# Shaping a minibinder against SdhE

The starting design is a helical minibinder of 92 residues that lays its third and fourth helices against the FAD assembly factor SdhE from Roseobacteraceae. Every structure and binding effect here is computed, not measured.

Target sequence: MSESLEIRRKRLLMRSMRRGIREMDLMLGSYAGRVVPLMTERELDAYEDLLAENDRDLYQWAMCPAEAPPRFRRLIEEISNTFREHVTCF

Starting design: SLEKKIDLLVEELKKAVKKFGKTGSSKEFDKVAKKIIKAAKKLQKEDPKASDELAFKSLRVAYDLYHEYASNENVAKALKKLKKQIFNIPFN

Modelled complex:
């Protein structure tokens, strides 16, 4: 099924803002709102893969990016910078 | 309401950590931490979404206060222990 880049960005924004848990909506929504409009298709592929992970793992990795799988670490570090004010792992 | 009860318990956690930092006594922190774990476990059967809301809100508070109290070894260790206890609860 063909999906325009614009429609894909809107869909991934909604998936970021509508996790169903307020803390996850806030963490992912604030990051996605800033960066998803600027992502290339390859970056959207990686982000979509990240969004498929469960909320517990995403939140744990955001608090301590070193615990994230290597394939997600750069994205998690970026999300973490929006989410936390400190560099120290919790 | 359940949402209000969750918010009050999370506020108790904030106050207990600050008291721990000021007085050096973990007594109220230990009590509130135990309440949170017990409530989250109970809610898993009754309202799994509410259990997750309590867990995530508590983790956010613990995270913020951990960095605020990072130079206080006892408070920092207690907050890391609470984080581990919350993550040991099965999530939905």
């Amino acid at each position: 099924m063909s999906e325009s880049l614009e429609i894909r960005r809107k869909r991934l924004l909604m998936r970021s803002m509508r996790r169903g848990i307020r803390e996850m909506d806030l963490m992912l929504g604030s990051y996605a709102g800033r960066v998803v409009p600027l992502m290339t298709e390859r970056e959207l592929d990686a982000y979509e893969d990240l969004l498929a992970e469960n909320d517990r793992d995403l939140y744990q990795w955001a608090m301590c990016p070193a615990e994230a799988p290597p394939r997600f670490r750069r994205l998690i570090e970026e999300i973490s910078n929006t989410f936390r004010e400190h560099v120290t792992c919790f | 309401s359940l949402e209000k009860k969750i918010d009050l318990l999370v506020e108790e956690l904030k106050k207990a950590v600050k008291k721990f930092g000021k007085t050096g006594s973990s007594k109220e922190f230990d009590k509130v931490a135990k309440k949170i774990i017990k409530a989250a476990k109970k809610l898993q059967k009754e309202d799994p979404k509410a259990s997750d809301e309590l867990a995530f809100k508590s983790l956010r508070v613990a995270y913020d206060l951990y960095h605020e109290y990072a130079s206080n070894e006892n408070v920092a260790k207690a907050l890391k222990k609470l984080k581990k206890q919350i993550f040991n609860i099965p999530f939905n």

Target residues are always labelled as such; all others are the binder's. On helix 3, Phe56 lies among target Ile21, Glu23, Met24, Asp55 and Tyr59, while Leu59 meets target Tyr59 and Met63. Ala62, Tyr63 and Tyr66 join Lys80 and Lys83 of helix 4 around target Phe90. Phe87 covers target Arg56, Gln60 and Met63.

Each trial edits the running best and is compared with it. Replacements carry forward only when the prediction improves.

## Trial 1: K57R and Y63F

Q: What do K57R and Y63F, both conservative replacements on helix 3, do?

A: Predicted affinity increases, and both carry forward. Arg57 keeps a positive charge near target Arg22. Phe63, lacking the hydroxyl, retains target Met63, Arg84 and Phe90 and adds target Phe83, although His67 loses its hydrogen bond to the backbone of target Thr88. Better nonpolar packing may contribute, but neither replacement is tested alone.

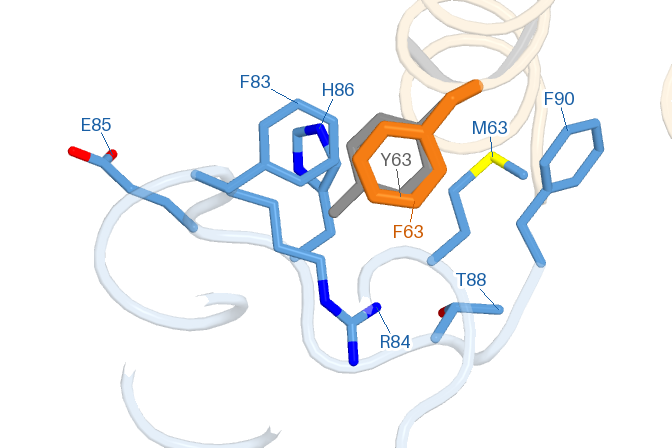
Y63F near target Met63, Phe83, Arg84 and Phe90, with the old side chain gray, the new one orange and target residues blue. These views use one predicted model apiece and draw its polar contacts as dashes; the description keeps to bonds found in a majority of the models.

## Trial 2: A55K, R57Y and N74K

Q: What follows from A55K and R57Y on helix 3, with N74K on helix 4?

A: A large predicted gain, making this the running best. Tyr57 rests against target Glu23 and removes the like charge beside target Arg22. Salt bridges appear from Arg60 to target Glu23 and from Asp64 to target Arg84, while Phe63 leaves target Phe83. Relief of repulsion is a plausible cause, though the new lysines could matter even without lasting target contacts.

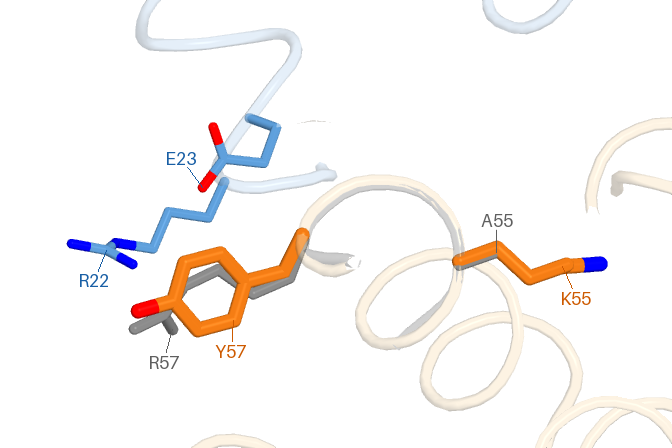
R57Y and A55K, with target Arg22 and Glu23.

## Trial 3: K49L, E53I and L59W

Q: How does helix 3 take the hydrophobic replacements K49L, E53I and L59W?

A: The predicted effect is strongly negative. No reliable pose emerges, so only the old contacts offer clues. Lys49 merely grazes the target, but isoleucine cannot reproduce Glu53's hydrogen bond to the backbone of target Arg22, and tryptophan may crowd Leu59's place against target Tyr59 and Met63.

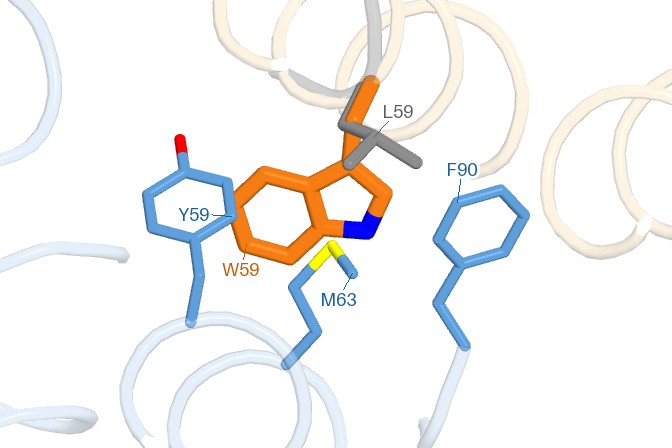
L59W overlaid on the earlier pose, with target Tyr59, Met63 and Phe90.

## Trial 4: F56V and Y57K

Q: What if F56V and Y57K replace neighboring aromatics?

A: Predicted affinity decreases sharply. Valine falls short of target Met24, Asp55 and Arg56, all of which the phenyl ring reaches. Lys57 still touches target Glu23 but returns positive charge to the vicinity of target Arg22. Lost packing and renewed repulsion probably both count.

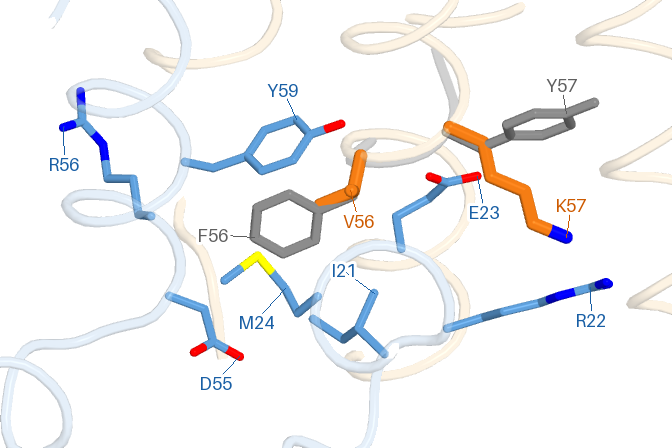
F56V and Y57K, with target Arg22, Glu23, Met24, Asp55 and Arg56.

## Trial 5: F56M, Y66K and F87A

Q: How do F56M, Y66K and F87A, spread across the interface, fare?

A: They are predicted to be very harmful. Met56 preserves much of the ring's packing but misses target Asp55 and Arg56. Lys66 loses target Phe90, and Ala87 gives up target Arg56, Gln60 and Met63. New salt bridges from Asp7 and Glu53 to target Arg22 apparently cannot make up for so much aromatic surface.

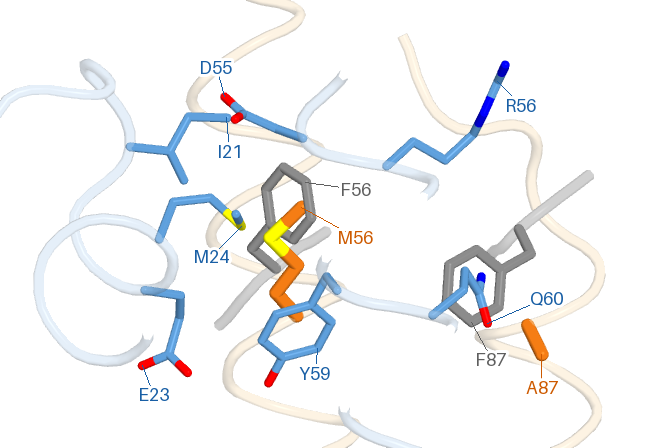
F56M and F87A, with target Met24, Asp55, Arg56, Tyr59 and Gln60.

## Trial 6: L59R and Y66L

Q: What about L59R with Y66L?

A: A large predicted loss follows, and the binder cannot be placed with confidence. Arginine may be burying a charge where leucine meets target Tyr59 and Met63, while Leu66 has no ring to offer target Phe90.

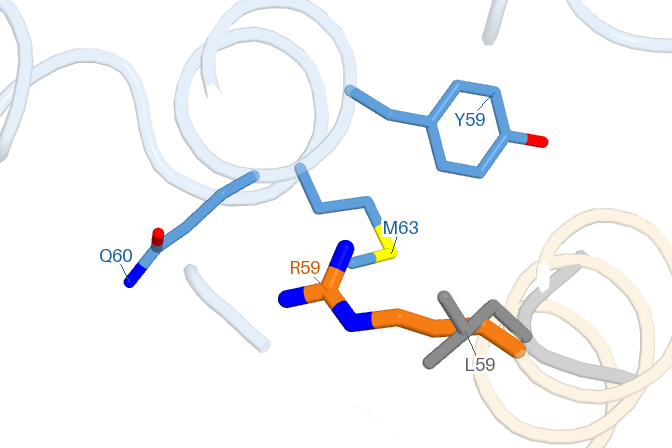
L59R overlaid on the earlier pose, with target Tyr59, Gln60 and Met63.

## Trial 7: Y57K, H67F and S71G

Q: What happens when Y57K and H67F accompany the loop replacement S71G?

A: The predicted effect is negative. Phe67 trades target His86 and Thr88 for target Arg84 and Phe90, forfeiting histidine's hydrogen bond. Lys57 stays against target Glu23, but Arg60 loses its salt bridge there. Position 71 has no stable target contact either way. The missing polar interactions may explain the decline.

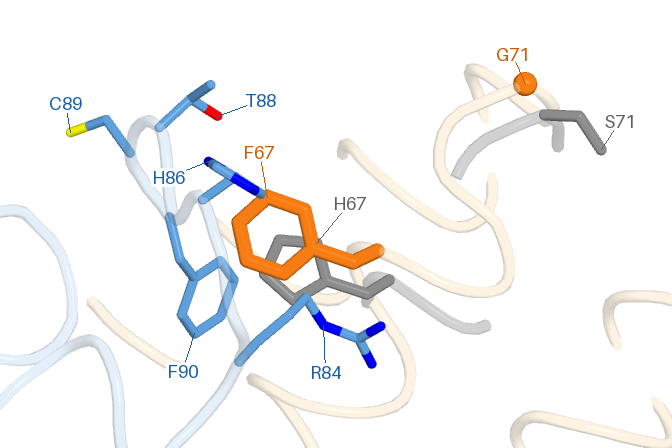
H67F and S71G, with target Arg84, His86, Thr88 and Phe90.

## Trial 8: Y66M, H67Y and K80W

Q: What do Y66M, H67Y and K80W do opposite the target's C-terminal tail?

A: They are predicted to be strongly deleterious. The binder sits differently: Met66 meets target Leu26, Tyr67 meets target Leu26, Ser30, Phe83 and His86, and Trp80 lies against target Arg22 and Asp25. Positions 66 and 80 both abandon target Phe90, suggesting that the original residues help set the orientation.

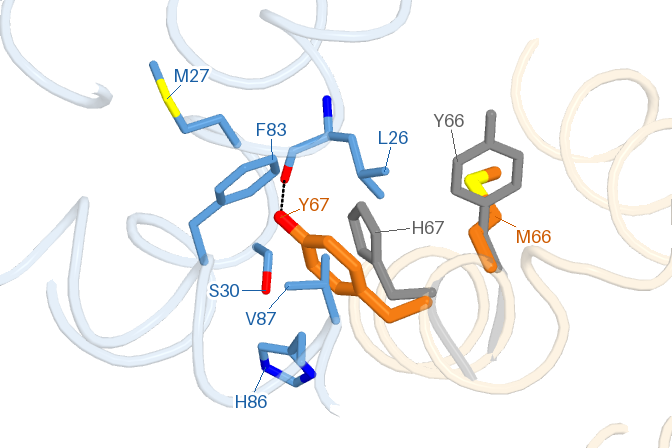
H67Y and Y66M, with the old binder overlaid on the new pose near target Leu26, Ser30, Phe83 and His86.

## Trial 9: F63A and D64N

Q: F63A removes a ring and D64N a charge; what results?

A: The pair is predicted to be neutral, so the running best stands. Ala63 keeps only target Phe90, and Asn64 brushes target Glu85 instead of bridging to target Arg84. Those lost interactions seem dispensable, though new ones, including a hydrogen bond from Glu53 to the backbone of target Glu23, may compensate.

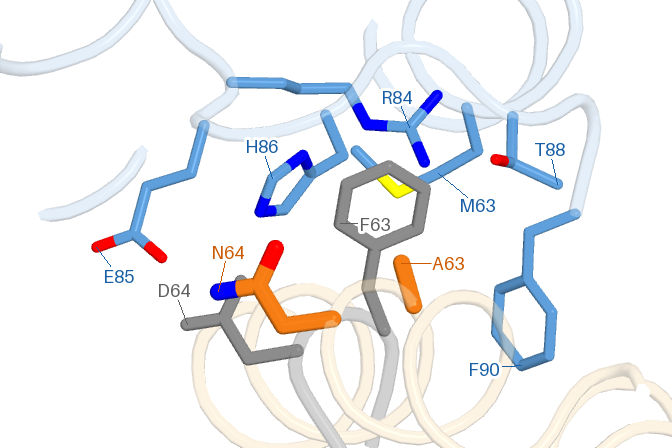
F63A and D64N, with target Met63, Arg84, Glu85 and Phe90.

## Trial 10: R60I, F63R and H67N

Q: What if R60I and F63R move an arginine along the helix, alongside H67N?

A: Predicted affinity decreases greatly. Ile60 still touches target Phe83 and Arg84 but cannot form the salt bridge to target Glu23. Arg63 keeps the ring's neighbors while bringing like charge close to target Arg84. Asn67 hydrogen-bonds to target Thr88 but loses target His86. The charge seems to have moved from an attractive setting to a repulsive one.

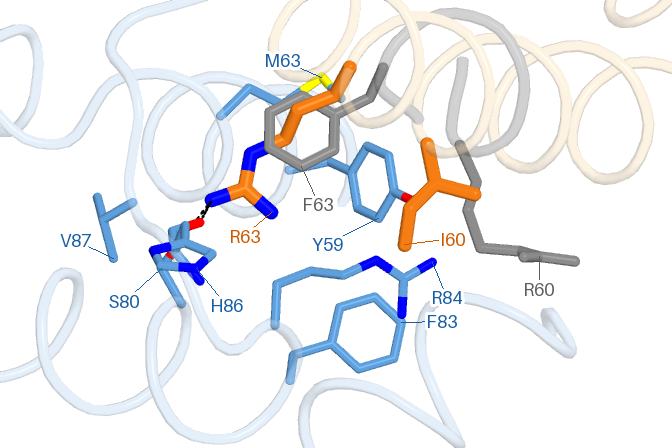
F63R and R60I, with target Met63, Phe83, Arg84 and His86.

## Trial 11: E53D and Y57R

Q: How does a shorter acid, E53D, combine with Y57R?

A: The combination is predicted to be harmful. Asp53 loses glutamate's packing against target Ile21 and its hydrogen bond to the backbone of target Arg22, probably for lack of reach. Arg57 puts positive charge near that same arginine, and Arg60's salt bridge to target Glu23 disappears.

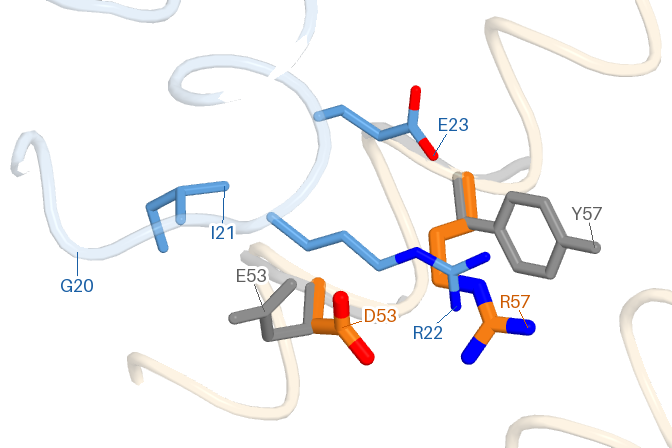
E53D and Y57R, with target Ile21, Arg22 and Glu23.

## Trial 12: Q44K and F63K

Q: What comes of adding lysines through Q44K and F63K?

A: The predicted loss is large. Position 44, on helix 2, makes no lasting target contact before or after. Lys63 keeps target Met63, Arg84 and Phe90, while Asp52 slips off target Ile21. These contacts explain little, but together with trial 10 the result suggests that position 63 tolerates positive charge poorly.

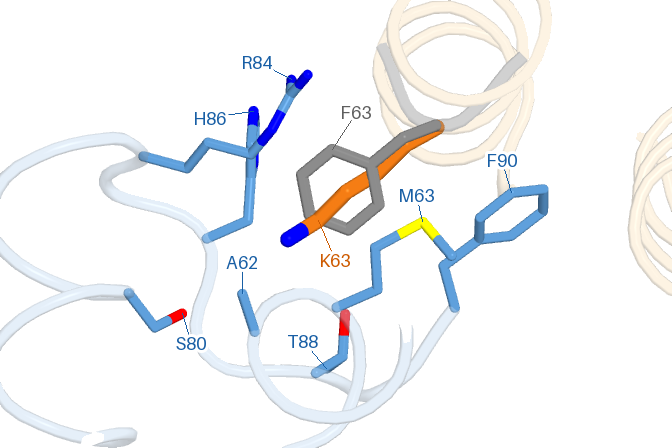
F63K, with target Met63, Arg84 and Phe90.

## Trial 13: D52F, Y57N and L59I

Q: Where do D52F, Y57N and L59I, all on helix 3, lead?

A: To a steep decrease in predicted affinity, with no trustworthy pose. A bulky ring replaces the small acid beside target Ile21, the ring against target Glu23 goes, and isoleucine branches closer to the backbone than Leu59 does. Any of these could spoil the fit.

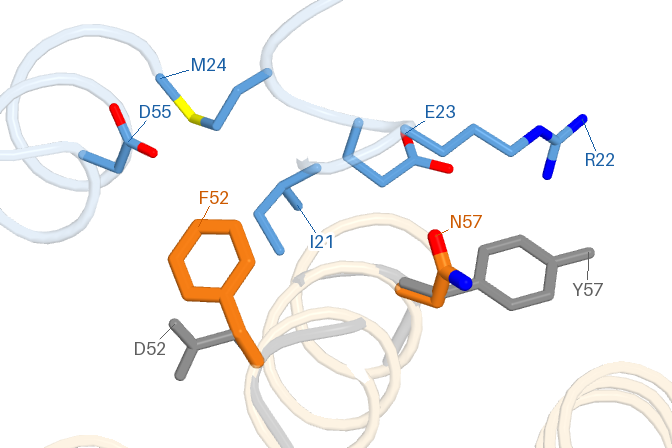
D52F and Y57N overlaid on the earlier pose, with target Ile21, Arg22 and Glu23.

## Trial 14: D52S and F91I

Q: What is the effect of D52S with F91I, in the binder's terminal loop?

A: The predicted effect is strongly negative, and the binder's placement becomes uncertain. In the running best, Asp52 touches target Ile21 and Phe91 lies against target Arg56. Aromatic faces suit arginine's flat charged group, which isoleucine may match poorly, but Ser52 could equally be responsible.

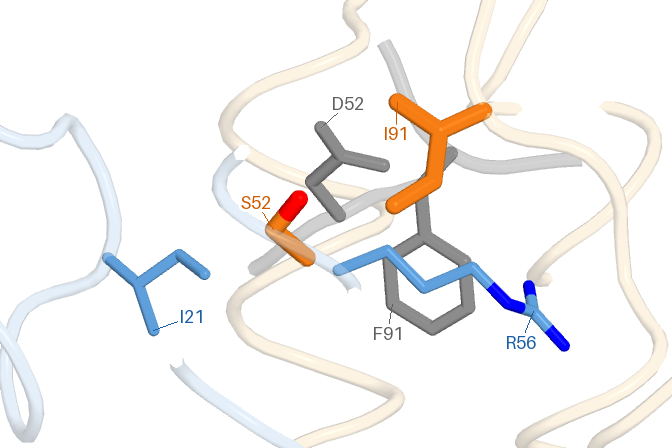
F91I and D52S, with target Ile21 and Arg56.

## Trial 15: A62Y and K80F

Q: How does the design respond to new rings from A62Y and K80F?

A: They are predicted to be very harmful, and no dependable complex is modelled. Ala62 and Lys80 both border target Phe90 in the running best. Bulkier side chains may fill the space that the target's own ring needs.

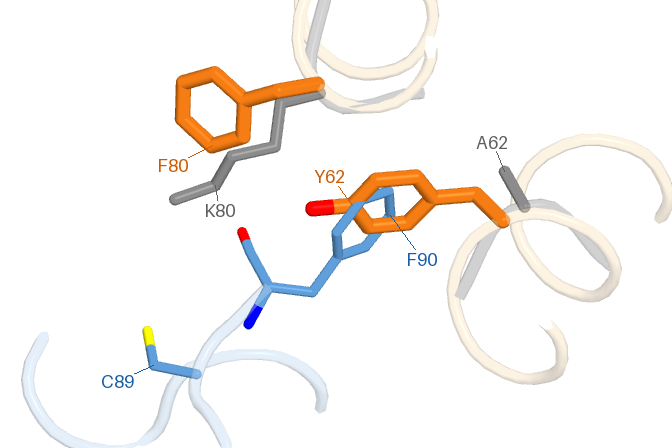
A62Y and K80F overlaid on the earlier pose, with target Cys89 and Phe90.

## Trial 16: L59I, R60D and K83E

Q: What if L59I accompanies the charge reversals R60D and K83E?

A: Predicted affinity decreases sharply, leaving the pose unresolved. In the old arrangement, Asp60 would face target Glu23 with like charge. Glu83 would probably lose lysine's hydrogen bond to the backbone of target Phe90, and Ile59 may again disturb the packing.

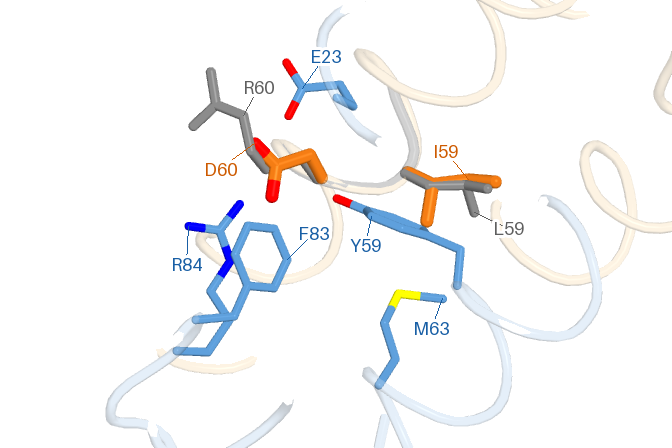
R60D and L59I overlaid on the earlier pose, with target Glu23, Tyr59, Met63 and Arg84.

## Trial 17: F63Y and H67L

Q: What happens when F63Y restores the original tyrosine beside H67L?

A: The pair is predicted to be harmless but no improvement, and is not kept. Leu67 touches target Thr88 but loses histidine's hydrogen bond to its backbone, along with the contact to target His86. Tyr63 now bonds to that backbone, so one position may be covering for the other.

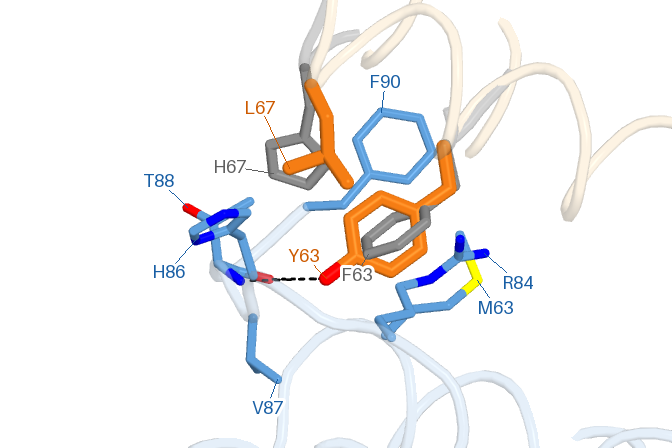
F63Y and H67L, with target Met63, Arg84, His86, Thr88 and Phe90.

## Trial 18: E53Y and L59W

Q: How do the larger side chains of E53Y and L59W fare?

A: They are predicted to be strongly deleterious. Tyr53 leaves target Ile21 and packs against target Arg22, with a hydrogen bond. Trp59 keeps target Tyr59 and reaches target Arg56, Gln60 and Phe90, but both it and Lys83 lose target Met63. Tyr57's packing and Asp64's salt bridge also go. Tryptophan's wider reach may come at its neighbors' expense.

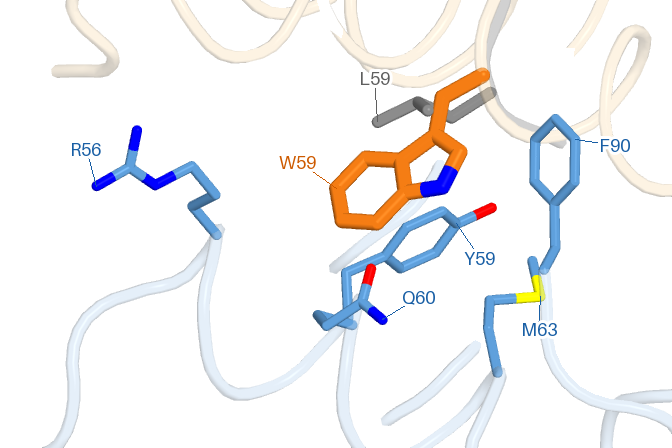
L59W, with target Arg56, Tyr59, Gln60, Met63 and Phe90.

## Trial 19: F56L and A62L

Q: What results when F56L shrinks one side chain and A62L enlarges another?

A: A predicted loss. Leu56 holds target Glu23, Met24 and Tyr59 but no longer reaches target Ile21, Asp55 or Arg56. Leu62 still touches target Phe90. Reduced coverage at position 56 would fit the valine and methionine results, though crowding at 62 cannot be excluded.

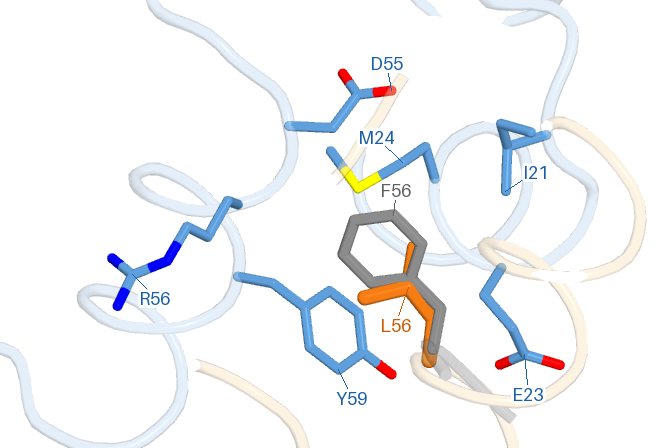
F56L, with target Ile21, Glu23, Met24, Asp55, Arg56 and Tyr59.

## The resulting design

The overall best comes from trial 2, with a large predicted gain over the start and a confidently modelled interface. Relative to the start, it carries A55K, K57Y, Y63F and N74K.

Final sequence: SLEKKIDLLVEELKKAVKKFGKTGSSKEFDKVAKKIIKAAKKLQKEDPKASDELKFYSLRVAFDLYHEYASNEKVAKALKKLKKQIFNIPFN

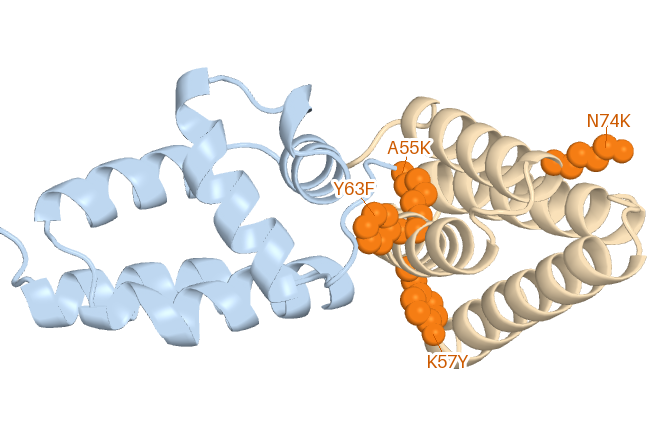
The whole final complex, with the target pale blue, the binder pale orange and side chains that differ from the start as orange spheres.

## What this target wants

Because every trial combines replacements, the preferences of single positions are inferences. The predictions favor a closely fitted nonpolar center: a broad ring at Phe56, and leucine at 59 against target Tyr59 and Met63. They also favor keeping Phe87 and Phe91 against target Arg56, and surrounding target Phe90 with small Ala62, aromatic Tyr66 and the long side chains of Lys80 and Lys83.

Along target Ile21 to Glu23, the favored set is Asp52, Glu53 with the reach for a hydrogen bond, uncharged aromatic Tyr57, and Arg60 for a salt bridge. Positions 63, 64 and 67 appear more forgiving in suitable combinations.

The predictions argue against positive charge at 57 or 63, near target Arg22 and Arg84, and against smaller side chains at 56. They also disfavor extra bulk, charge or altered branching at 59, and large rings at 62 or 80, where target Phe90 seems to need room.